Substitutions in a nanobody directed against Smed_3545

The target is the UPF0102 protein Smed_3545 from Sinorhizobium medicae.

Target sequence: MKAERSDDLKLKALKRGHLAEYRAALCLILKGYRIVAMRYRTRLGEIDIIARRGDLIACVEVKARRSFDDAIFAVSSTAQRRIRAASEVWLSRQGDFHRLSLRYDIVAVMPWRWPRHLTDAF

Starting nanobody, numbered sequentially along the chain: ELQLVESGGGLVQAGGSLTVSCAASGRTFGIEATGWSRQAPGKERELVAVIFANGVIIYADTVKGRFTISRDNAKNTLYLQMNSLKPEDTAMYYCAAKGITSGDPVYWGQGTQVTVSG

Computed backbone of the complex, before any changes:
């Protein structure tokens, strides 16, 4: 009961002010990624985080939910399509685009738990 | 209004196979994602598999290659074919569904028990 109310308040805080995106970015940095962009927006869509490790480009959707499975279920087909569209725009602007590989990931951010990173999700 | 009812659980020997089903009724239009999670005693619920309306499928690493999710939209039924079962697959298996609207909650069934004996 107290834990559930505390989780609710923490979850609301994570969703407000993009705190979940910063926690996701930290998770990626600690895994050896360099953050290339945050909240990358185009006319065709948007990507919460673009991160790079070598020639690999991770296009990351961040979801703040109480549990990992809730976060995964929350990633919509519309979001997937918009992320893919924005990633093609981003890739087209890179001088070394022929060497880069795109991967589409989900980072789930949960109250009081370390973020979980699902690689190659969609 | 959306109701999810799992079935097909039971006792199976290690190495065996089992299919669990989830029948959806009530509001079945506008489902964006449907899938399975499981919970073993004393452990947190974990994702098993999800299939999205666009056909994208996500499996947990622990079940890749052994489990297959599928759906029959005409019957509003979701399936999980489980092969090469291990004792660590023992859990309550829950069906879940998420509507297309961003504010929709994840709806959960009451679960079906799968017990894998060595």
């Amino acid at each position: 009961m107290k834990a559930e109310r505390s989780d609710d308040l923490k979850l609301k805080a994570l969703k407000r002010g993009h705190l979940a995106e910063y926690r996701a970015a930290l998770c990626l940095i600690l895994k050896g990624y360099r953050i290339v962009a945050m909240r990358y927006r185009t006319r065709l869509g948007e990507i919460d985080i673009i991160a790079r490790r070598g020639d690999l480009i991770a296009c990351v959707e961040v979801k703040a939910r109480r549990s990992f499975d809730d976060a995964i279920f929350a990633v919509s087909s519309t979001a997937q399509r918009r992320i893919r569209a924005a990633s093609e725009v981003w890739l087209s602007r890179q001088g070394d685009f022929h060497r880069l590989s795109l991967r589409y990931d989900i980072v789930a951010v949960m109250p009081w738990r370390w973020p979980r990173h699902l690689t190659d999700a969609f | 209004e959306l109701q999810l009812v799992e079935s097909g659980g039971g006792l199976v020997q290690a190495g065996g196979s089992l299919t669990v089903s989830c029948a959806a009724s009530g509001r079945t239009f506008g489902i964006e994602a449907t899938g399975w999670s499981r919970q073993a005693p004393g452990k947190e619920r974990e994702l098993v598999a999800v299939i999205f309306a666009n056909g994208v499928i996500i499996y947990a690493d622990t079940v890749k290659g052994r489990f297959t999710i599928s759906r029959d939209n005409a019957k509003n039924t979701l399936y999980l074919q489980m092969n090469s079962l291990k004792p660590e697959d023992t859990a309550m298996y829950y069906c879940a569904a998420k509507g297309i609207t961003s504010g929709d909650p994840v709806y959960w069934g009451q679960g079906t028990q799968v017990t894998v004996s060595g």

All structures and effects on binding described here are computed predictions rather than measurements.

For the variant carrying T34->M and I58->A, we would expect weaker binding than for the starting nanobody, which remains the baseline. In CDR2, I58 lies against target L118 and A121, whereas the shorter alanine reaches only A121. Residue 34 in CDR1 just grazes target F73 in either form. Lost hydrophobic contact may contribute, but neither substitution is tested alone.

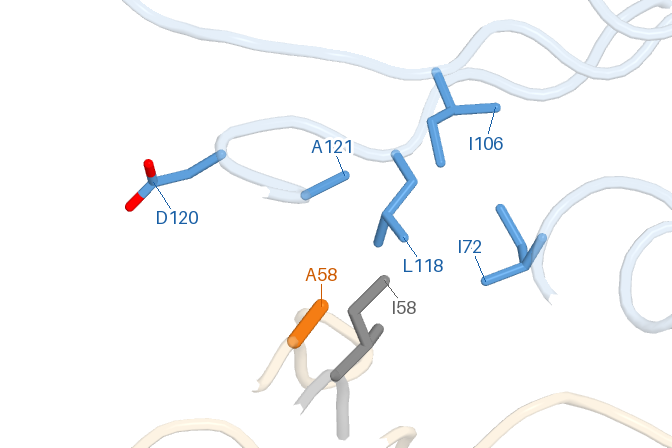
I58->A near target L118 and A121, with the old side chain in gray, the new one in orange and target residues in blue. Throughout, dashed lines are the polar contacts of just the one model drawn; the discussion ignores those that don't recur across predictions.

The pair A33->F and A53->L is predicted to be strongly affinity-reducing. The alanines, in CDR1 and CDR2, lightly touch target F73 and S77 respectively, and the variant cannot be placed reliably on the target. One or both replacements may be too bulky.

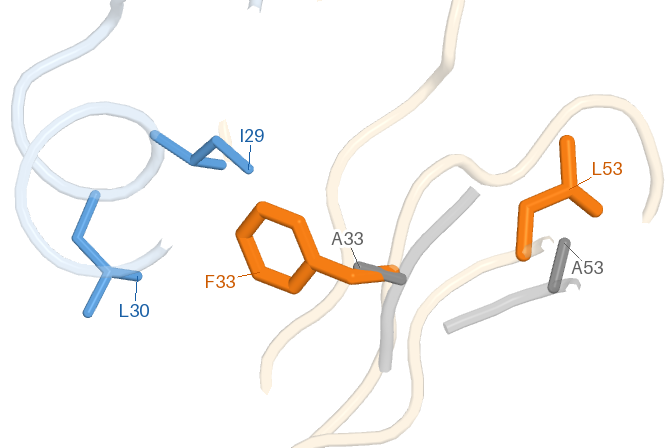
A33->F and A53->L near target I29 and L30, with the baseline overlaid on the new pose.

In the calculations, A33->I, F52->W, I58->A and V106->I together appear to boost binding greatly, and this variant becomes the baseline. In CDR2, where F52 only skims the surface, tryptophan rests against target I72 and Q80 and hydrogen-bonds to the backbone of target V75, which a phenylalanine ring cannot do. Binder I33 and I106 (CDR3) both pack against target F73, while A58 again gives up target L118. Fuller burial of target I72 and F73 and the new hydrogen bond plausibly account for the gain.

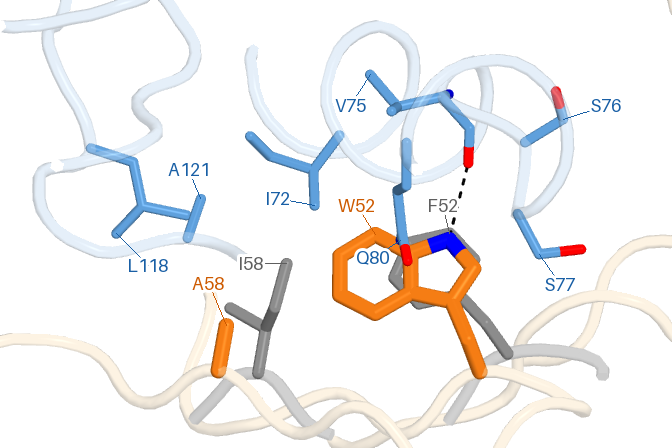
F52->W and I58->A with target I72, V75, Q80, L118 and A121.

With T34->M, V56->D, I57->T and I100->P, predicted binding suffers badly. Residue 56 in CDR2 trades packing against target F122 for a salt bridge to target R84, and framework W108 loses contact with target D69. The other substituted residues are peripheral. An exposed charge pair may be poor compensation for the packing, though proline could also constrain CDR3.

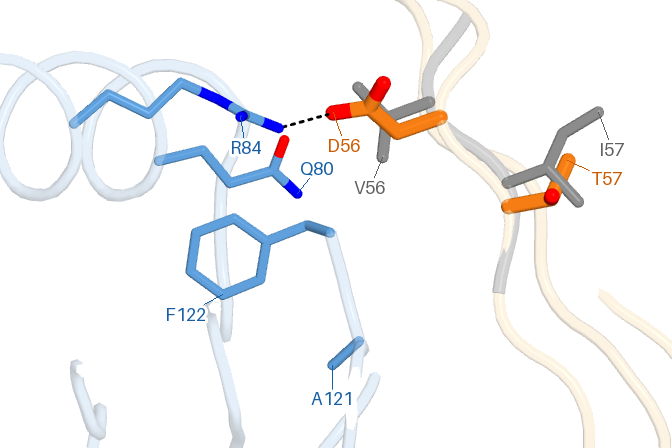
V56->D and I57->T with target Q80, R84, A121 and F122.

For A58->I with K98->M, we would expect binding far weaker than the baseline's. Binder A58 contacts target A121, and K98 in CDR3 lies against target F73, but the variant yields no dependable complex for comparison. Since the starting design accommodates I58, losing the lysine is the likelier cause.

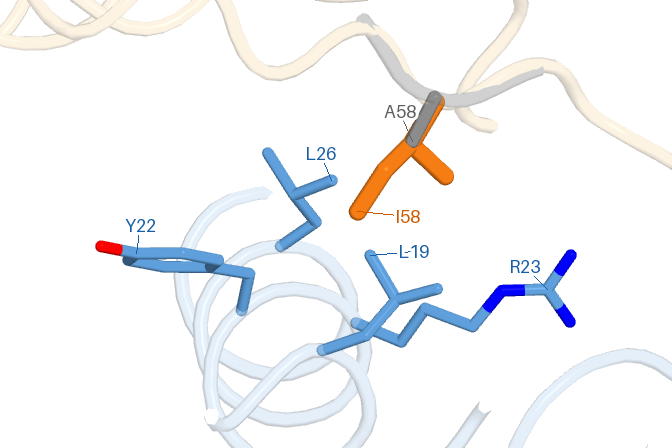
A58->I near target L19, Y22, R23 and L26, with the baseline overlaid on the new pose.

The set F29->S, G30->E, V56->N and G99->L is predicted to be slightly affinity-enhancing and is carried forward. Binder N56 keeps valine's contact with target F122, and its amide adds a hydrogen bond to target Q80. Binder W52 also reaches the target's I106. Binder positions 29, 30 and 99 make no persistent contact before or after, so the asparagine offers the most direct, though unproven, explanation.

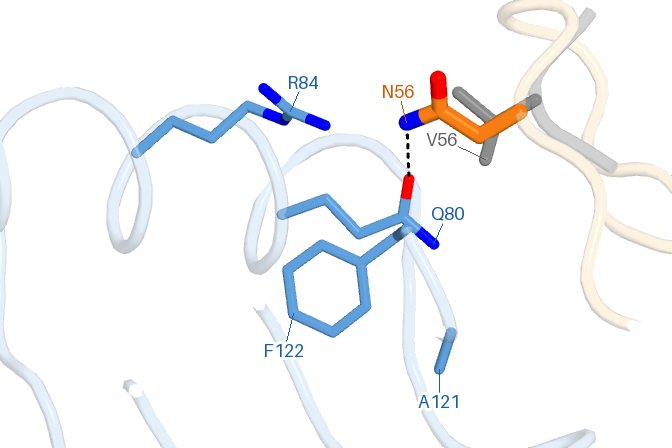
V56->N with target Q80, R84 and F122.

As modelled, N56->F, A58->S, Y59->L and I106->V appear to compromise binding severely. Binder F56 spreads over target Q80, R84 and F122 but cannot keep the hydrogen bond, and V106 no longer reaches target D70. Binder S58 still meets target A121, while residue 59 loses a marginal contact. Binder V50 and W52 both disengage from target I72, suggesting that CDR2 sits less snugly.

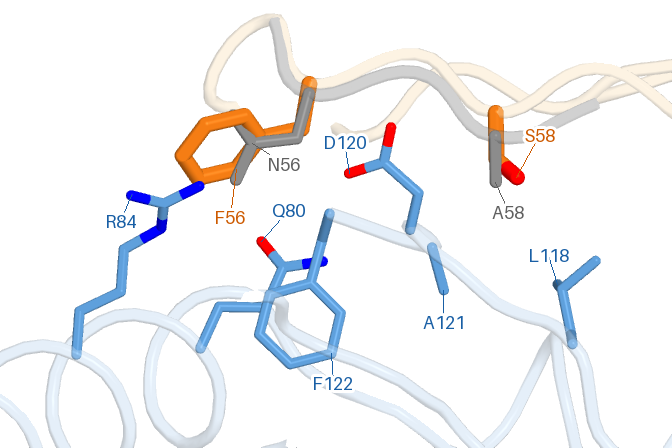
N56->F and A58->S with target Q80, R84, A121 and F122.

In the case of E32->Y, N56->R, I57->F and A97->M, computed binding falls sharply. In the baseline, E32 in CDR1 hydrogen-bonds to target S77 and N56 to target Q80, while binder positions 57 and 97 are peripheral. Larger side chains may disrupt these polar contacts, but the variant's placement is too uncertain to tell.

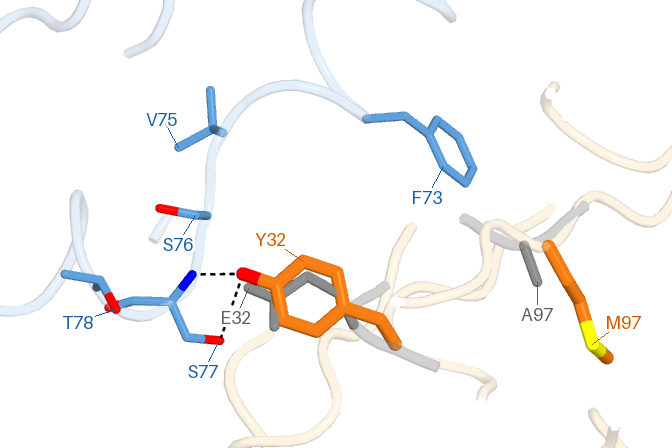
E32->Y and A97->M with target F73, S76 and S77.

For T34->M, N56->V, K98->Y and I106->V, we would expect much weaker binding than the baseline's. No reliable binding mode emerges. Both valines occur in the starting design, and M34 has appeared in well-defined complexes, so suspicion falls on the rigid tyrosine replacing a flexible lysine beside target F73.

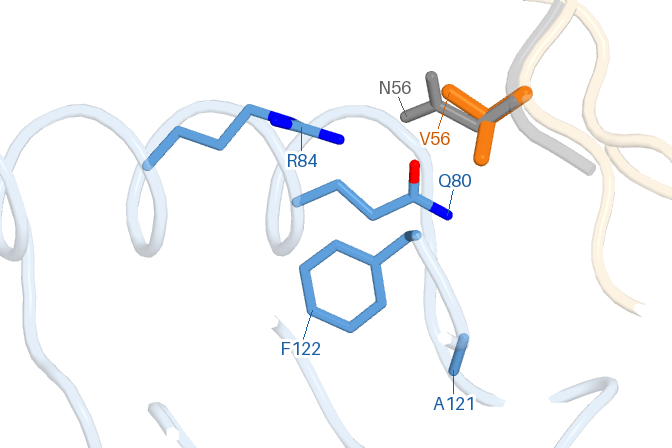
N56->V with target Q80, R84 and F122.

The combination I33->L, I57->T, K98->R and I100->P is predicted to be strongly affinity-reducing. Binder I33 touches both target I72 and F73 in this baseline, whereas the differently branched leucine touches only F73. Binder R98 adds a hydrogen bond to the backbone of target F73, but binder W52, N54 and W108 lose packing against target I106, S77 and D69 respectively. Binder T57 and P100 hardly engage the target, so any effect of theirs is probably indirect.

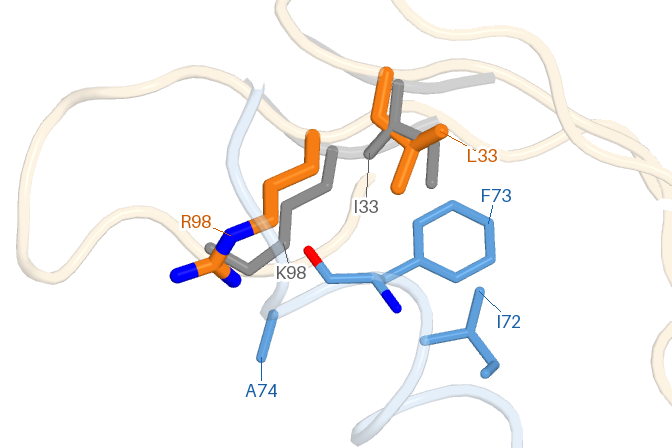
I33->L and K98->R with target I72, F73 and A74.

By computation, N56->V with I57->V appears to be about neutral, and the baseline is kept. Binder V56 retains target F122 but forfeits the hydrogen bond to target Q80, while residue 57 stays at the margin near target D120 and A121. That hydrogen bond therefore seems to be worth little.

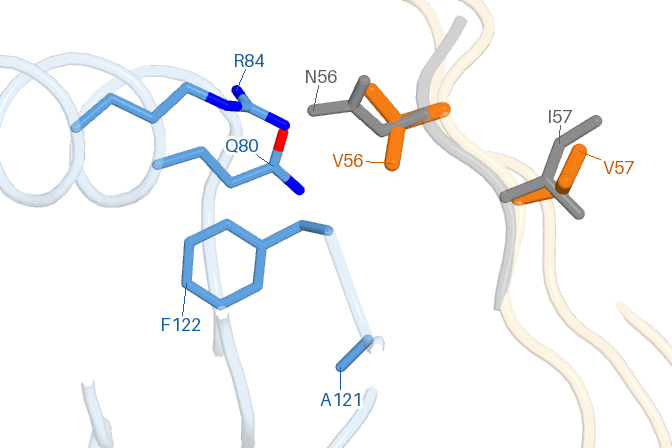
N56->V and I57->V with target Q80, A121 and F122.

With A53->N and P105->K, predicted binding improves slightly, and both substitutions enter the baseline. Where alanine only brushes target S77, the amide of N53 hydrogen-bonds to it, although binder E32 gives up part of its own hold on that serine. K105 in CDR3, like the proline, makes no lasting contact, but its neighbour D104 gains a salt bridge to target R65, perhaps because the loop is freer.

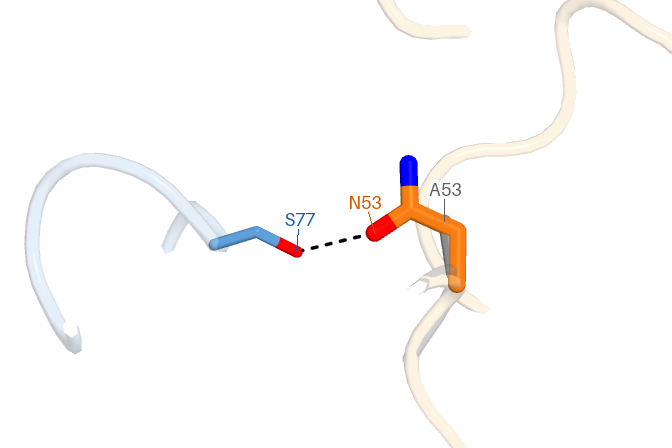
A53->N with target S77.

For N54->L, I57->W, A96->T and A97->L, we would expect binding far below the baseline's. In CDR2, L54 lies against target S77 and R81 but cannot reproduce asparagine's hydrogen bond to target Q80. The other substituted residues keep similar contacts despite their added bulk. Framework R45 loses its salt bridge to target D69, and binder I33 and N56 lose target I72 and F122 respectively, suggesting a wider disturbance of the fit.

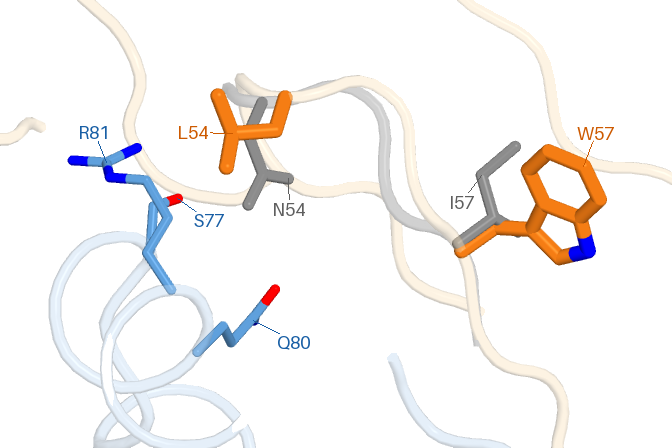
N54->L and I57->W with target S77, Q80 and R81.

Together, I33->F, W52->N, Y59->I and K98->V are predicted to reduce affinity greatly. The variant has no well-defined position on the target. In the baseline, I33, W52 and K98 cover target I72 and F73 between them, so replacing them all probably dismantles the hydrophobic centre of the interface.

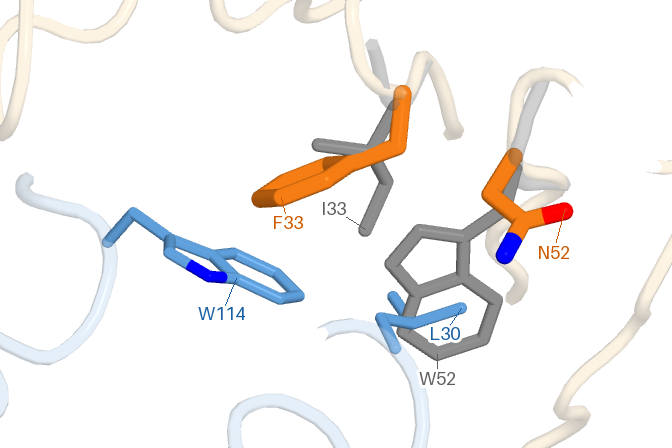
W52->N and I33->F near target L30 and W114, with the baseline overlaid on the new pose.

In the model, N53->A, N56->V, T101->S and I106->T appear to weaken binding severely. Binder residues 53 and 56 lose their hydrogen bonds to target S77 and Q80, and T106 keeps target F73 but not D70. Residue 101 in CDR3 stays clear of the target, while framework E44 loses its salt bridge to target R113. A polar threonine beside the aromatic ring may compound several smaller losses.

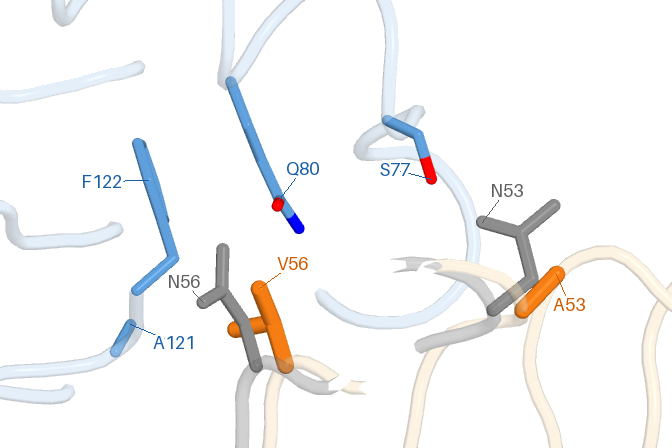
N56->V and N53->A with target S77, Q80 and F122.

As for G35->M, W52->I, N54->Q and K98->I, computed binding suffers heavily. The variant's contacts cannot be assigned with confidence. Isoleucine lacks both the hydrogen-bonding ring of binder W52 and the reach and charge of K98, and methionine adds bulk near target F73. Glutamine lengthens a side chain that already reaches target Q80. Any of these could contribute.

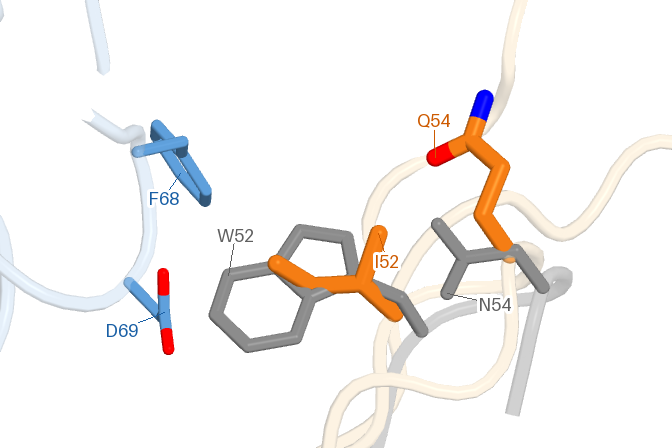
W52->I and N54->Q near target F68 and D69, with the baseline overlaid on the new pose.

For I33->A, N53->A, N56->V and I106->V, we would expect far weaker binding than the baseline's. Binder A33 loses target I72 and only grazes F73, and residues 53 and 56 no longer hydrogen-bond to target S77 and Q80. Binder V106 still meets target D70 and F73. Since W52 is retained, the tryptophan seems insufficient without support from the surrounding side chains.

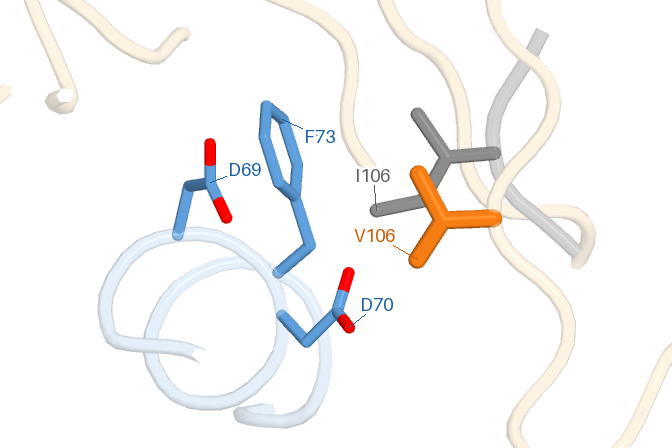
I106->V with target D69, D70 and F73.

The set E30->G, N56->V, K98->R and I106->V is predicted to be roughly affinity-neutral and is not adopted. Binder R98 preserves the packing against target F73 and hydrogen-bonds to its backbone, possibly offsetting the contacts that V56 and V106 lose with target Q80 and D70. Binder residue 30 remains outside the interface. Because both valines are tolerated here, the preceding variant's decline more likely stems from positions 33 and 53.

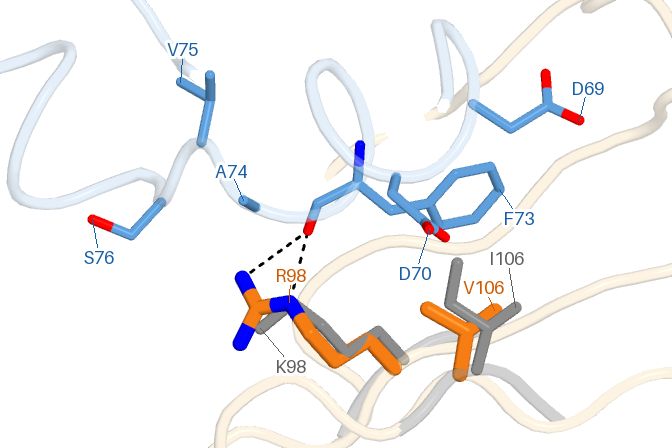
K98->R and I106->V with target D70, F73 and A74.

According to the predictions, E32->R with I33->Y appears to compromise binding greatly. Binder E32 contacts target S76 and the backbone of S77, and I33 fits against target I72 and F73, but no trustworthy complex is obtained for the variant. Charge reversal may matter, as may a ring at position 33, since both F33 variants behave similarly.

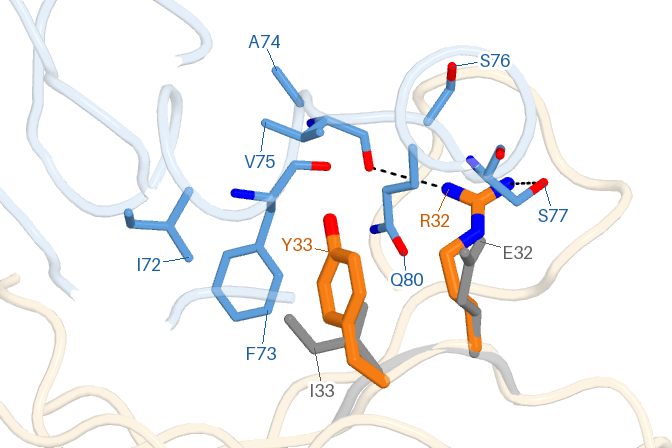
E32->R and I33->Y near target I72, F73, S76 and S77, with the baseline overlaid on the new pose.

The best design overall is the baseline carrying F29->S, G30->E, A33->I, F52->W, A53->N, V56->N, I58->A, G99->L, P105->K and V106->I. It is predicted to bind far more strongly than the starting nanobody, and its interface is modelled with confidence.

Final sequence: ELQLVESGGGLVQAGGSLTVSCAASGRTSEIEITGWSRQAPGKERELVAVIWNNGNIAYADTVKGRFTISRDNAKNTLYLQMNSLKPEDTAMYYCAAKLITSGDKIYWGQGTQVTVSG

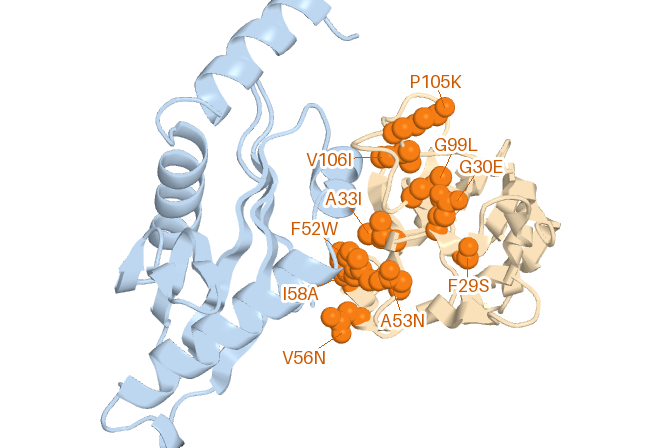
The final complex, with the target in pale blue, the binder in pale orange and side chains that differ from the start as orange spheres.

The predictions favour a binder that encloses target I72 and F73 in closely fitting side chains: isoleucine at 33, tryptophan at 52 and isoleucine at 106, where valine can be tolerated, supported by V50 and A96. Binder position 98 suits a long, positively charged residue, lysine or arginine, that can lie against target F73. Around this centre, the models favour hydrogen bonds from binder E32, N53 and N54 to target S77 and Q80, with either asparagine or valine at 56 against target F122. Binder E44, R45 and D104 supply charges complementary to target R113, D69 and R65.

The predictions disfavour aromatic residues or alanine at binder position 33, smaller residues at 52, uncharged residues at 98, bulky or charged residues at 56, and the replacements tried for E32 and N54. Because every variant combines substitutions, these preferences are inferences, and they are firmest at positions 33 and 98, where the pattern recurs in several backgrounds.